# Editing a nanobody against a Sphingobacterium acetyltransferase

A glutamate, set on a helix beside two phenylalanines, was the most distinctive residue of this site on a GCN5 family acetyltransferase from Sphingobacterium. A neighboring strand and its loops completed the surface. Every statement about binding here was inferred from predicted structures, and neither structures nor outcomes were measured.

Target sequence: MLQYLTDDQIKAKLRLGKSEEQWLGYVQEDDYIILKWLRIDREEDKSFSVVYFESFDEGNEDFMDIYAFSLVDPDKPFGVIHIFPGIVDALEFANFTYKASSHRYISAGMIQEEYRDYMER

Starting nanobody (VHH) sequence: QVQLVESGGGLVQPGGRLRLSCAASGFDFSEAFLQWYRQSPGTERELVAAILASGSRTDYGDSVKGRFTISRDNAKTTVYLEMNSLKPEDTATYYCSAADPEGQYWGRGTQVTVSS

Co-folded model of the target and the binder:
């Protein structure tokens, strides 16, 4: 069962260096689907990264490891990376730029449950 | 092409004032998050100030809070940093930065030196 983090949990976990992710949906193209999600990490210098991912939907009932899916842009093999000095800056950037919701963040590693729900739609 | 050009730096006495400007082009300024960073030789880049795309929220580094003010003028595609009560420890190269869905961009910097 997916459990979304509260505002207080989001900030507390990021201060402890725990990564968080959010499913942003998908886009149907002619012959393939592009999955969209992001991750927020605390960096070693105590800055915060927002990394936006677009990957091909390469999963099936036996393979749901979204982290192993191929990224759409070969020039950005680690996603689209942005660095911010503070948690609030990172969260507000993600909200404004990628339409991330403050109510749909999950602990890193749980993004595969969002993918499972997407597959069962 | 993206351009960010800082200006307004210089030499100033402690307790003095400066206003930095950053003229931007080559991207949708109205959708960008804008930031000022600074860096002294041998140190890591440090946040000075940030302003949301909407302009409604600002944030500041602890060492400059209450002394510096960030603002933006979307019509002129320019972001400003008003610096008051300057201290020798504010001496650094100041960089303008913009972040949008495609990445993060940096200017070449302007030098601020606070010395008696």
């Amino acid at each position: 069962m997916l459990q979304y983090l509260t505002d207080d949990q989001i900030k507390a976990k990021l201060r402890l260096g725990k990564s968080e992710e959010q499913w942003l949906g998908y886009v149907q193209e002619d012959d393939y689907i592009i999955l969209k999600w992001l991750r927020i990490d605390r960096e070693e210098d105590k800055s915060f990264s927002v990394v936006y991912f677009e990957s091909f939907d390469e999963g099936n009932e036996d393979f749901m490891d979204i982290y192993a899916f191929s990224l759409v842009d070969p020039d950005k093999p680690f996603g689209v990376i942005h660095i911010f000095p503070g948690i609030v800056d990172a969260l507000e950037f993600a909200n404004f730029t990628y339409k991330a919701s403050s109510h749909r963040y999950i602990s890193a590693g749980m993004i595969q449950e969002e993918y499972r729900d997407y597959m069962e739609r | 092409q993206v351009q960010l050009v800082e200006s307004g730096g210089g030499l100033v006495q402690p307790g003095g004032r400066l206003r930095l400007s950053c003229a931007a082009s080559g991207f949708d300024f109205s959708e960008a998050f804008l930031q000022w960073y600074r860096q002294s030789p041998g140190t890591e880049r440090e946040l000075v100030a940030a302003i949301l795309a909407s302009g409604s929220r600002t944030d500041y580094g602890d060492s400059v809070k209450g002394r510096f003010t960030i603002s933006r003028d979307n019509a002129k595609t320019t972001v400003y940093l008003e610096m008051n009560s300057l201290k020798p420890e504010d001496t650094a190269t100041y960089y303008c930065s913009a972040a949008d869905p495609e990445g993060q961009y940096w200017g070449r910097g302007t030098q601020v030196t606070v010395s008696s």

Residues were numbered sequentially along each chain, without an antibody numbering scheme. The starting binder met the target helix mainly through CDR1 and CDR2, while CDR3 reached both the helix and the strand. Each mutant was built on the running best and compared with it.

## Glu31Lys, Asp100Ser and Gly103Ile

Binder Glu31 in CDR1 grazed target Phe96. In CDR3, Asp100 made a backbone hydrogen bond to target His82, and Gly103 brushed Val80 and His82. The mutant ranked lower and was dropped. It could not be placed reliably, and no single edit could be blamed.

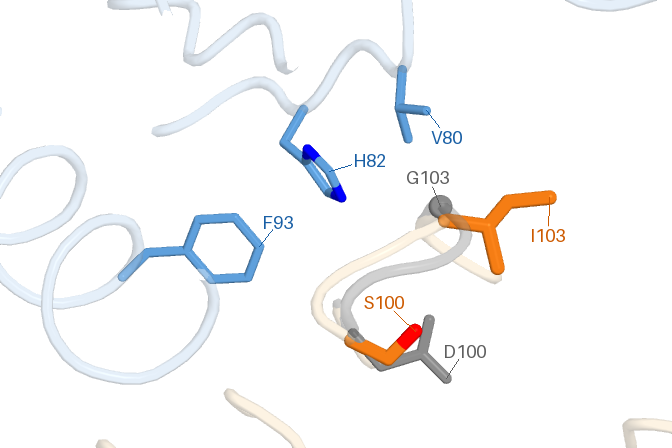
Asp100Ser and Gly103Ile are overlaid on the earlier pose near target Val80, His82 and Phe93, with old side chains gray, new ones orange and target residues blue. These views use one predicted model apiece and draw its polar contacts as dashes; only those that persist from model to model count as bonds in the text.

## Leu52Met, Arg57Tyr and Gly103Ser

In CDR2, Leu52 lay against target Glu92, while Arg57 formed a salt bridge with it and touched Val88. Gly103 skimmed the target strand. Predicted affinity fell, and the starting design was kept. The pose was uncertain, though weaker polar pairing with Glu92 may have contributed.

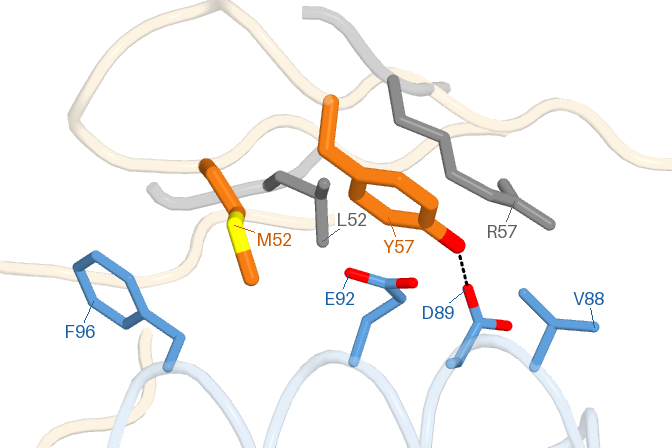
Arg57Tyr and Leu52Met are shown with target Val88, Asp89, Glu92 and Phe96.

## Arg57Leu

This edit alone replaced the arginine that paired with target Glu92 and touched Val88. The mutant scored below the starting design and yielded no dependable pose. Leucine cannot hydrogen-bond through its side chain, so it probably left the carboxylate short of a partner.

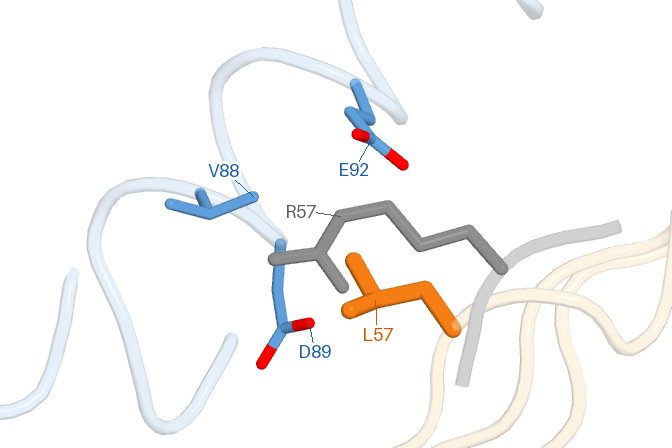
Arg57Leu is shown beside target Val88, Asp89 and Glu92.

## Glu102Tyr

Glu102 in CDR3 made a backbone hydrogen bond to target Lys76. Predicted affinity rose, and the mutant became the running best. Tyr102 kept the same bond, so the contacts did not explain the gain. Removing a negative charge near an acidic target was one possibility.

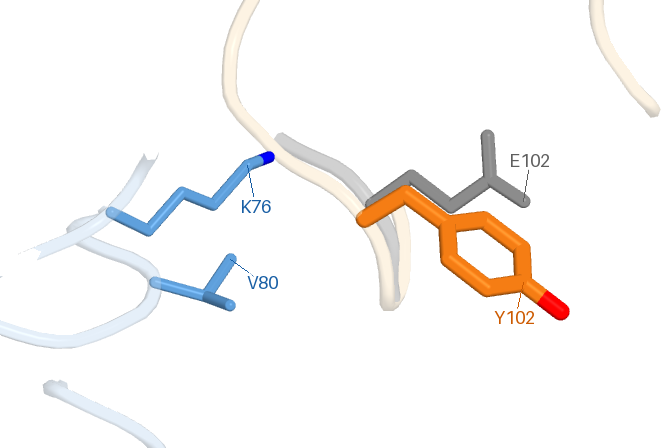
Glu102Tyr is shown with target Lys76 and Val80.

## Leu52Asn

Leu52 offered only a nonpolar surface to target Glu92. The mutant ranked higher, and Asn52 was carried forward with Tyr102. Asparagine preserved the packing and added a hydrogen bond to Glu92, which likely suited a partly covered carboxylate. A like-charge approach between binder Glu44 and target Asp45 also disappeared.

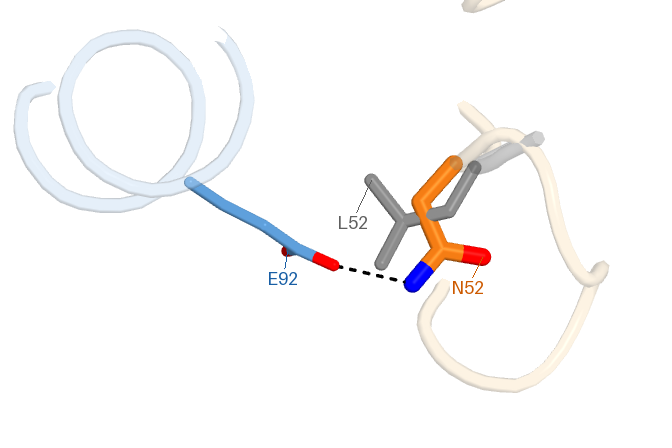
Leu52Asn is shown next to target Glu92.

## Glu31Ser, Asp59Leu and Gln104Val

Glu31 grazed target Phe96, and Asp59 in CDR2 sat near the similarly charged target Asp89. Gln104 in CDR3 rested on target Ile83 and hydrogen-bonded to its backbone. The mutant was much less likely to bind, by the model, and was discarded. Its placement was unresolved, but valine could not have reproduced glutamine's side-chain bond.

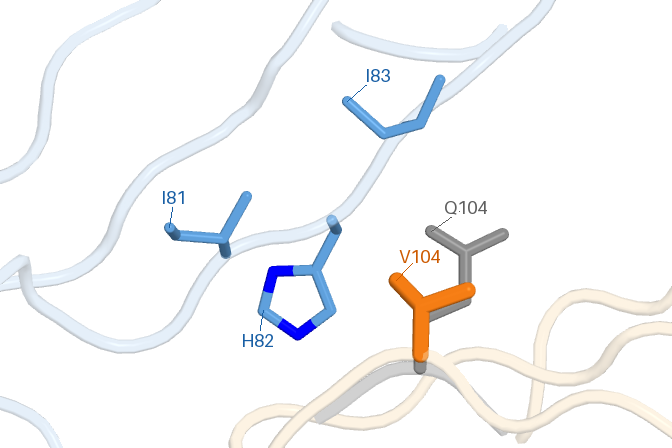
Gln104Val is overlaid on the earlier pose beside target Ile81, His82 and Ile83.

## Gly103Ala

Gly103 lightly touched target Val80, Ile81 and His82. The mutant scored below the running best and was not kept. Ala103 made a backbone hydrogen bond to His82, and some packing appeared elsewhere. However, Gln104 lost its bond to target Ile83 and Ala99 left target Phe84, suggesting that the methyl group nudged CDR3 at a net cost.

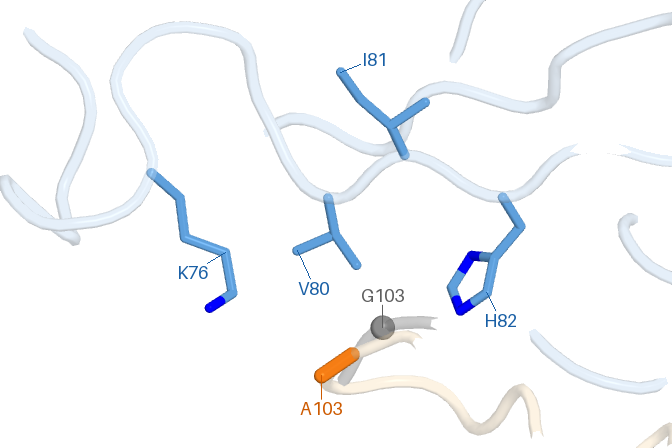
Gly103Ala is shown with target Lys76, Val80, Ile81 and His82.

## Phe33Leu

Phe33 in CDR1 nestled among target Phe84, Glu92, Phe93 and Phe96. Predicted affinity fell sharply, leaving the running best unchanged. No reliable pose emerged. Leucine, though hydrophobic, probably lacked the size and flat face needed to fill this aromatic cluster.

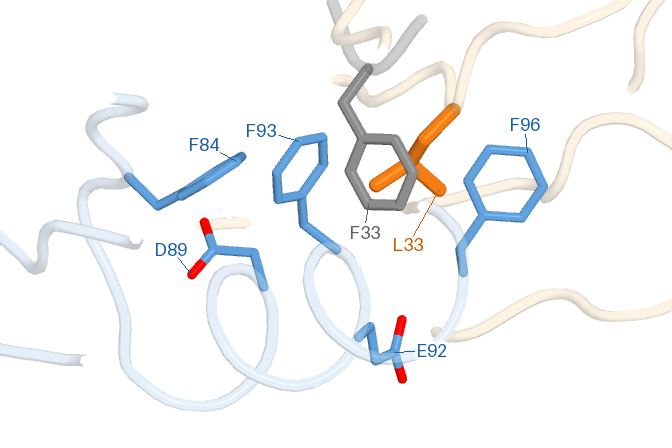
Phe33Leu is shown among target Phe84, Asp89, Glu92, Phe93 and Phe96.

## Gly103Leu

Leucine replaced the glycine that skimmed target Val80, Ile81 and His82. This mutant ranked far lower and was set aside. Leu103 only brushed Lys76, Val80 and His82. As with alanine, the Gln104 bond and Ala99's contact with target Phe84 vanished despite new packing from CDR2, so the bulk seemingly disturbed the loop for little return.

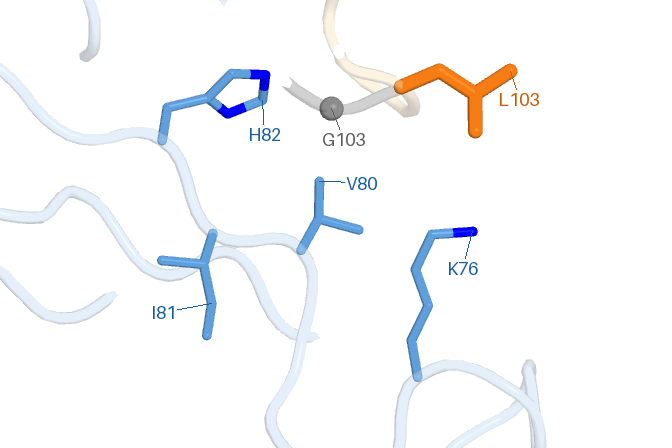
Gly103Leu is shown with target Lys76, Val80, Ile81 and His82.

## Phe33Leu, Pro101Asp and Gly103Asp

Phe33 occupied the aromatic cluster, and Gly103 bordered the strand. Pro101 in CDR3 leaned on target Thr97 and made a backbone hydrogen bond to Tyr98. The mutant scored far below the running best and was dropped without a trustworthy pose. Phe33Leu had been very costly alone, so the aspartates could not be judged.

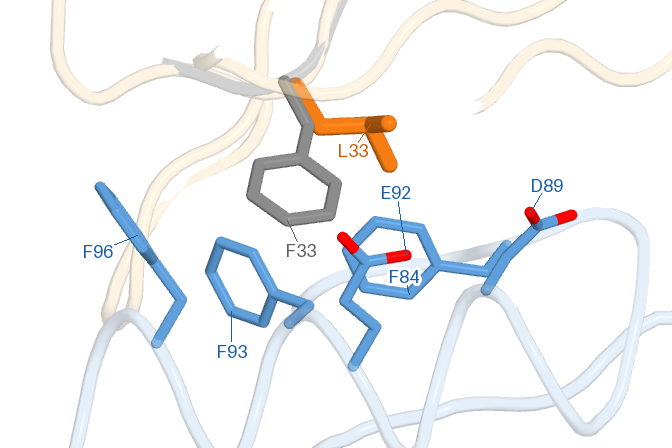
Phe33Leu is overlaid on the earlier pose among target Phe84, Asp89, Glu92, Phe93 and Phe96.

## Phe33Tyr

This edit added a hydroxyl to the ring that contacted target Phe84, Glu92, Phe93 and Phe96. Predicted affinity was much lower, and phenylalanine stayed. Tyr33 hydrogen-bonded to target Asp89 and Glu92 but lost Phe96, while Ala99 lost target Phe84. The new bonds apparently did not repay the disturbed packing and the cost of removing water from the hydroxyl.

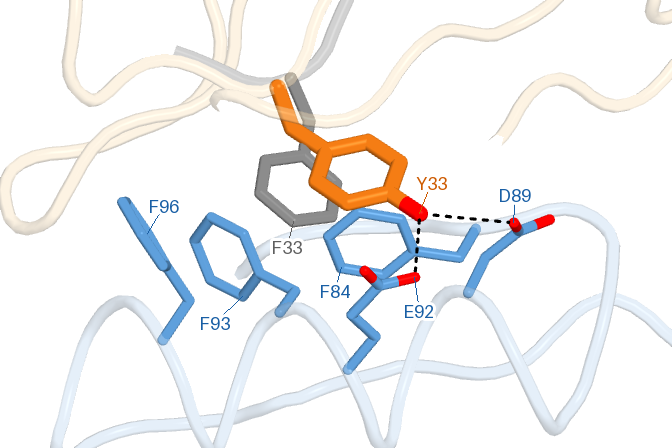
Phe33Tyr is shown among target Phe84, Asp89, Glu92, Phe93 and Phe96.

## Phe33Asp, Ala53Arg and Asp100Asn

Phe33 filled the cluster, Ala53 in CDR2 rested on target Phe96, and Asp100 made a backbone hydrogen bond to His82. The mutant ranked much lower and was discarded. Its position was uncertain. A carboxylate among aromatic rings and beside target Glu92 was a plausible cause, although the other edits may have contributed.

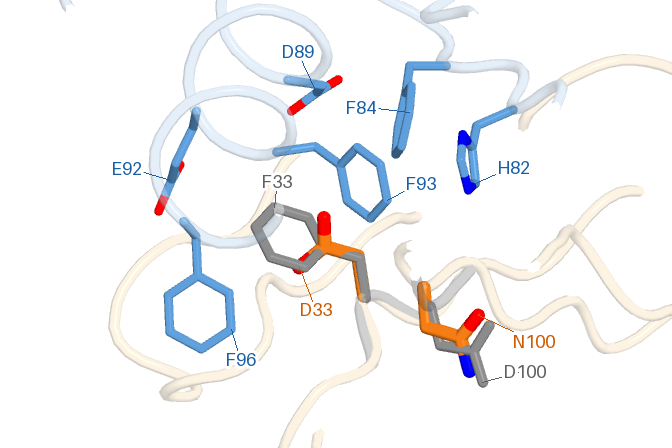
Phe33Asp and Asp100Asn are overlaid on the earlier pose near target His82, Phe84, Asp89, Glu92, Phe93 and Phe96.

## Asp100Tyr

Asp100 was linked to target His82 by a backbone hydrogen bond. By the model, the mutant was less likely to bind, so aspartate was retained. Tyr100 merely grazed His82, Phe93 and Tyr98. CDR2 gained packing, but the bonds from Pro101 to target Tyr98 and from Gln104 to target Ile83 were lost, suggesting that the large ring displaced CDR3.

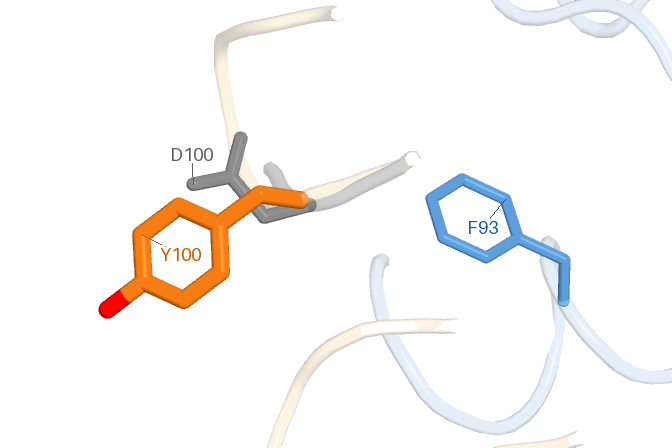
Asp100Tyr is shown beside target Phe93.

## Gln104Leu

Gln104 both touched target Ile83 and hydrogen-bonded to its backbone. Predicted affinity dropped steeply, and the edit was not carried forward. The model found no convincing pose. Because leucine is similar in size but nonpolar, the amide's bond to the strand probably mattered more than packing.

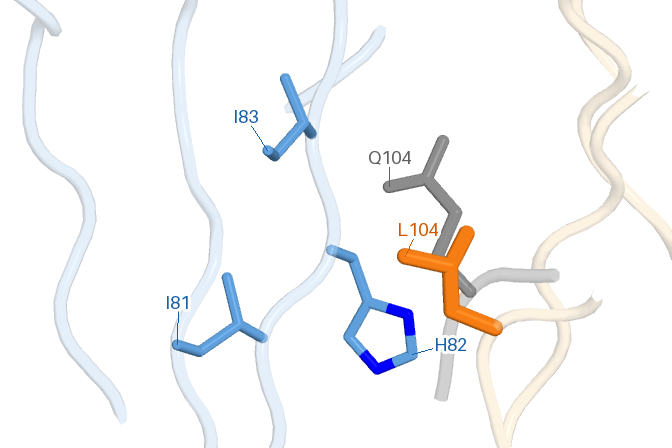
Gln104Leu is shown with target Ile81, His82 and Ile83.

## Glu31Ser, Phe33Asn and Ala99Met

Glu31 brushed target Phe96, Phe33 sat in the aromatic cluster, and Ala99 in CDR3 touched target Phe84 and Phe93. The mutant scored far below the running best, which stood. No pose was reliable. Losing the Phe33 ring could have accounted for this, but the edits were not separated.

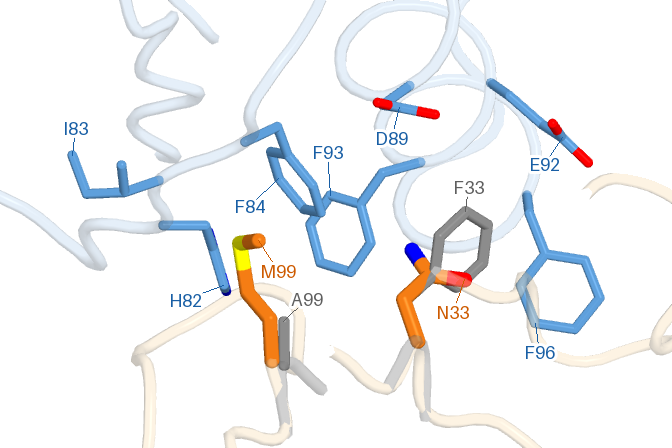
Phe33Asn and Ala99Met are overlaid on the earlier pose near target His82, Ile83, Phe84, Asp89, Glu92, Phe93 and Phe96.

## Arg57Asn, Ala99Ser and Gly103Ala

Arg57 now formed salt bridges with target Asp89 and Glu92. Ala99 touched Phe84 and Phe93, and Gly103 skimmed the strand. The mutant ranked higher and became the running best, with all three edits retained.

Asn57 hydrogen-bonded to Glu92, while Ser99 hydrogen-bonded to His82 and lay against His82 and Phe93. Ala103 made only light contacts. Elsewhere, framework Tyr37 gained a bond to the target Ile83 backbone, and Ala50 and Asp59 settled on target Pro85. No edit could be credited individually, but a salt bridge at binder position 57 was evidently dispensable. Gly103Ala had ranked lower alone, so its cost was either outweighed or dependent on context.

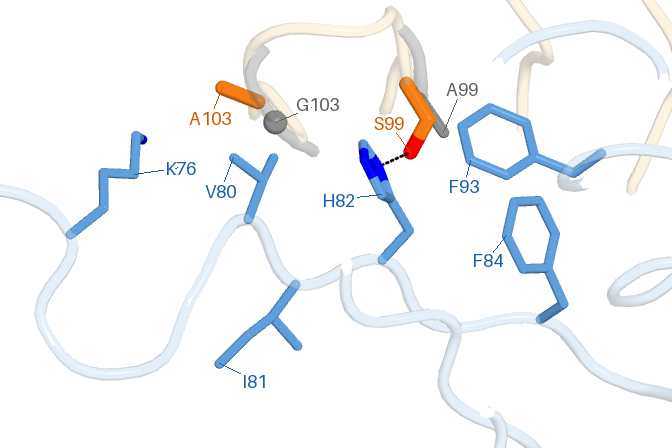
Ala99Ser and Gly103Ala are shown with target Lys76, Val80, Ile81, His82, Phe84 and Phe93.

## Ala103Leu

Ala103 brushed target Lys76, Val80 and His82. Predicted affinity was far lower, and alanine remained. Leu103 leaned on Lys76 and Asn57 gained a bond to target Asp89, but Gln35 in CDR1 lost its bond to the target Ile83 backbone. Bulk here again appeared to weaken the hold on the strand.

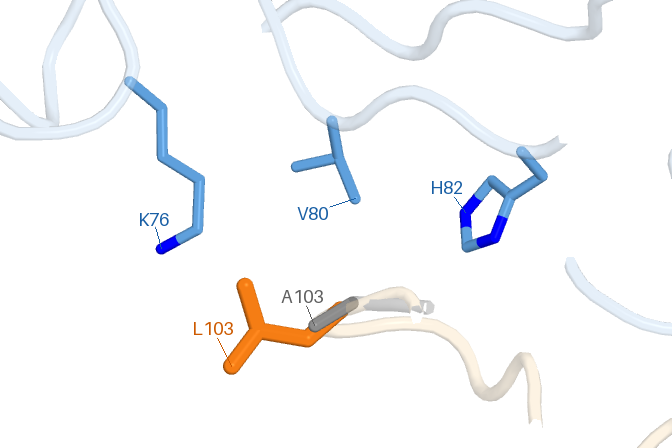
Ala103Leu is shown with target Lys76, Val80 and His82.

## Asn52Lys

Asn52 lay against target Glu92 and hydrogen-bonded to it. The mutant ranked far lower and was dropped. Lys52 formed a salt bridge with Glu92, and Gln104 gained contact with target His82, so the contacts did not readily explain the loss. A long, charged side chain may have fitted less snugly and cost more to strip of water.

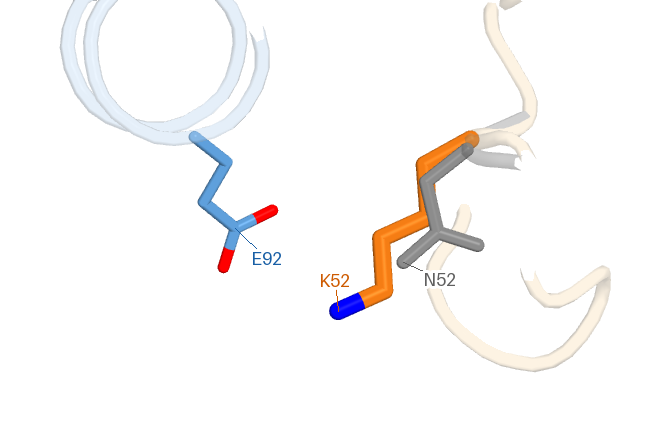
Asn52Lys is shown next to target Glu92.

## Gln35Val, Asp59Phe and Asp100Thr

Gln35 bonded to the target Ile83 backbone and touched Phe84. Asp59 contacted Pro85 and the like-charged Asp89, while Asp100 by now only grazed His82, Phe93, Thr97 and Tyr98. The mutant was much less likely to bind, by the model, and was discarded.

The pose shifted. Val35 had no stable contact, Phe59 met target Val88, and Thr100 made a backbone bond to His82. Binder Tyr37 moved from Ile83 to Pro85 and Asp89, and Leu47 and Ala50 left Pro85. Losing both bonds to Ile83 may have been responsible, but no edit was isolated.

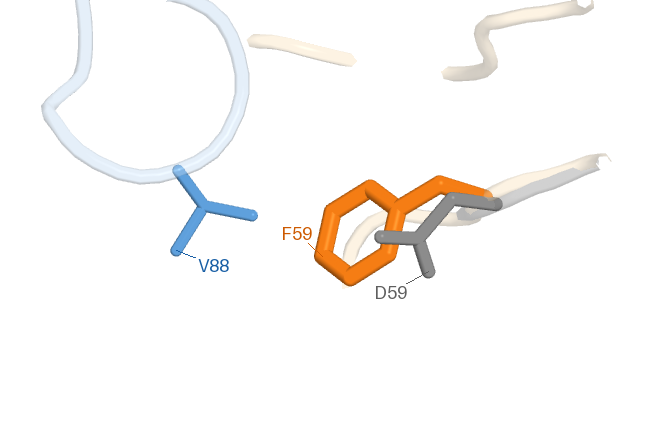
Asp59Phe is shown near target Val88, with the old binder overlaid on the new pose.

## What the target wants from a binder

The best design overall carried Leu52Asn, Arg57Asn, Ala99Ser, Glu102Tyr and Gly103Ala. It ranked far above the start, and its interface was predicted with confidence.

Final sequence: QVQLVESGGGLVQPGGRLRLSCAASGFDFSEAFLQWYRQSPGTERELVAAINASGSNTDYGDSVKGRFTISRDNAKTTVYLEMNSLKPEDTATYYCSASDPYAQYWGRGTQVTVSS

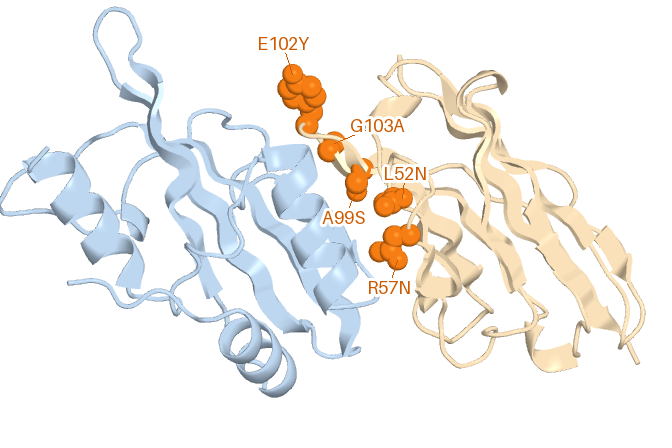
The final complex is shown with the target pale blue, the binder pale orange and the side chains that differ from the start as orange spheres.

The predictions favored phenylalanine at binder position 33, among target Phe84, Phe93 and Phe96; neither leucine nor tyrosine could substitute. Beside target Glu92, they favored a short, neutral hydrogen-bond donor at 52 and accepted one at 57. The target Ile83 backbone was held by binder Gln35, Tyr37 and Gln104, of which only Gln104 was tested alone.

In CDR3, the favored design had a small, polar Ser99 against target His82, Pro101 against Thr97 and Tyr98, and Tyr102, whose advantage remained unexplained. Binder Leu47, Ala50 and Asp59 covered target Pro85, and Ala53 met Phe96. The predictions argued against bulk at binder positions 100 and 103, leucine at 57 or 104, and lysine at 52. They also disfavored new contacts gained at the expense of the aromatic packing or the bonds to the target strand.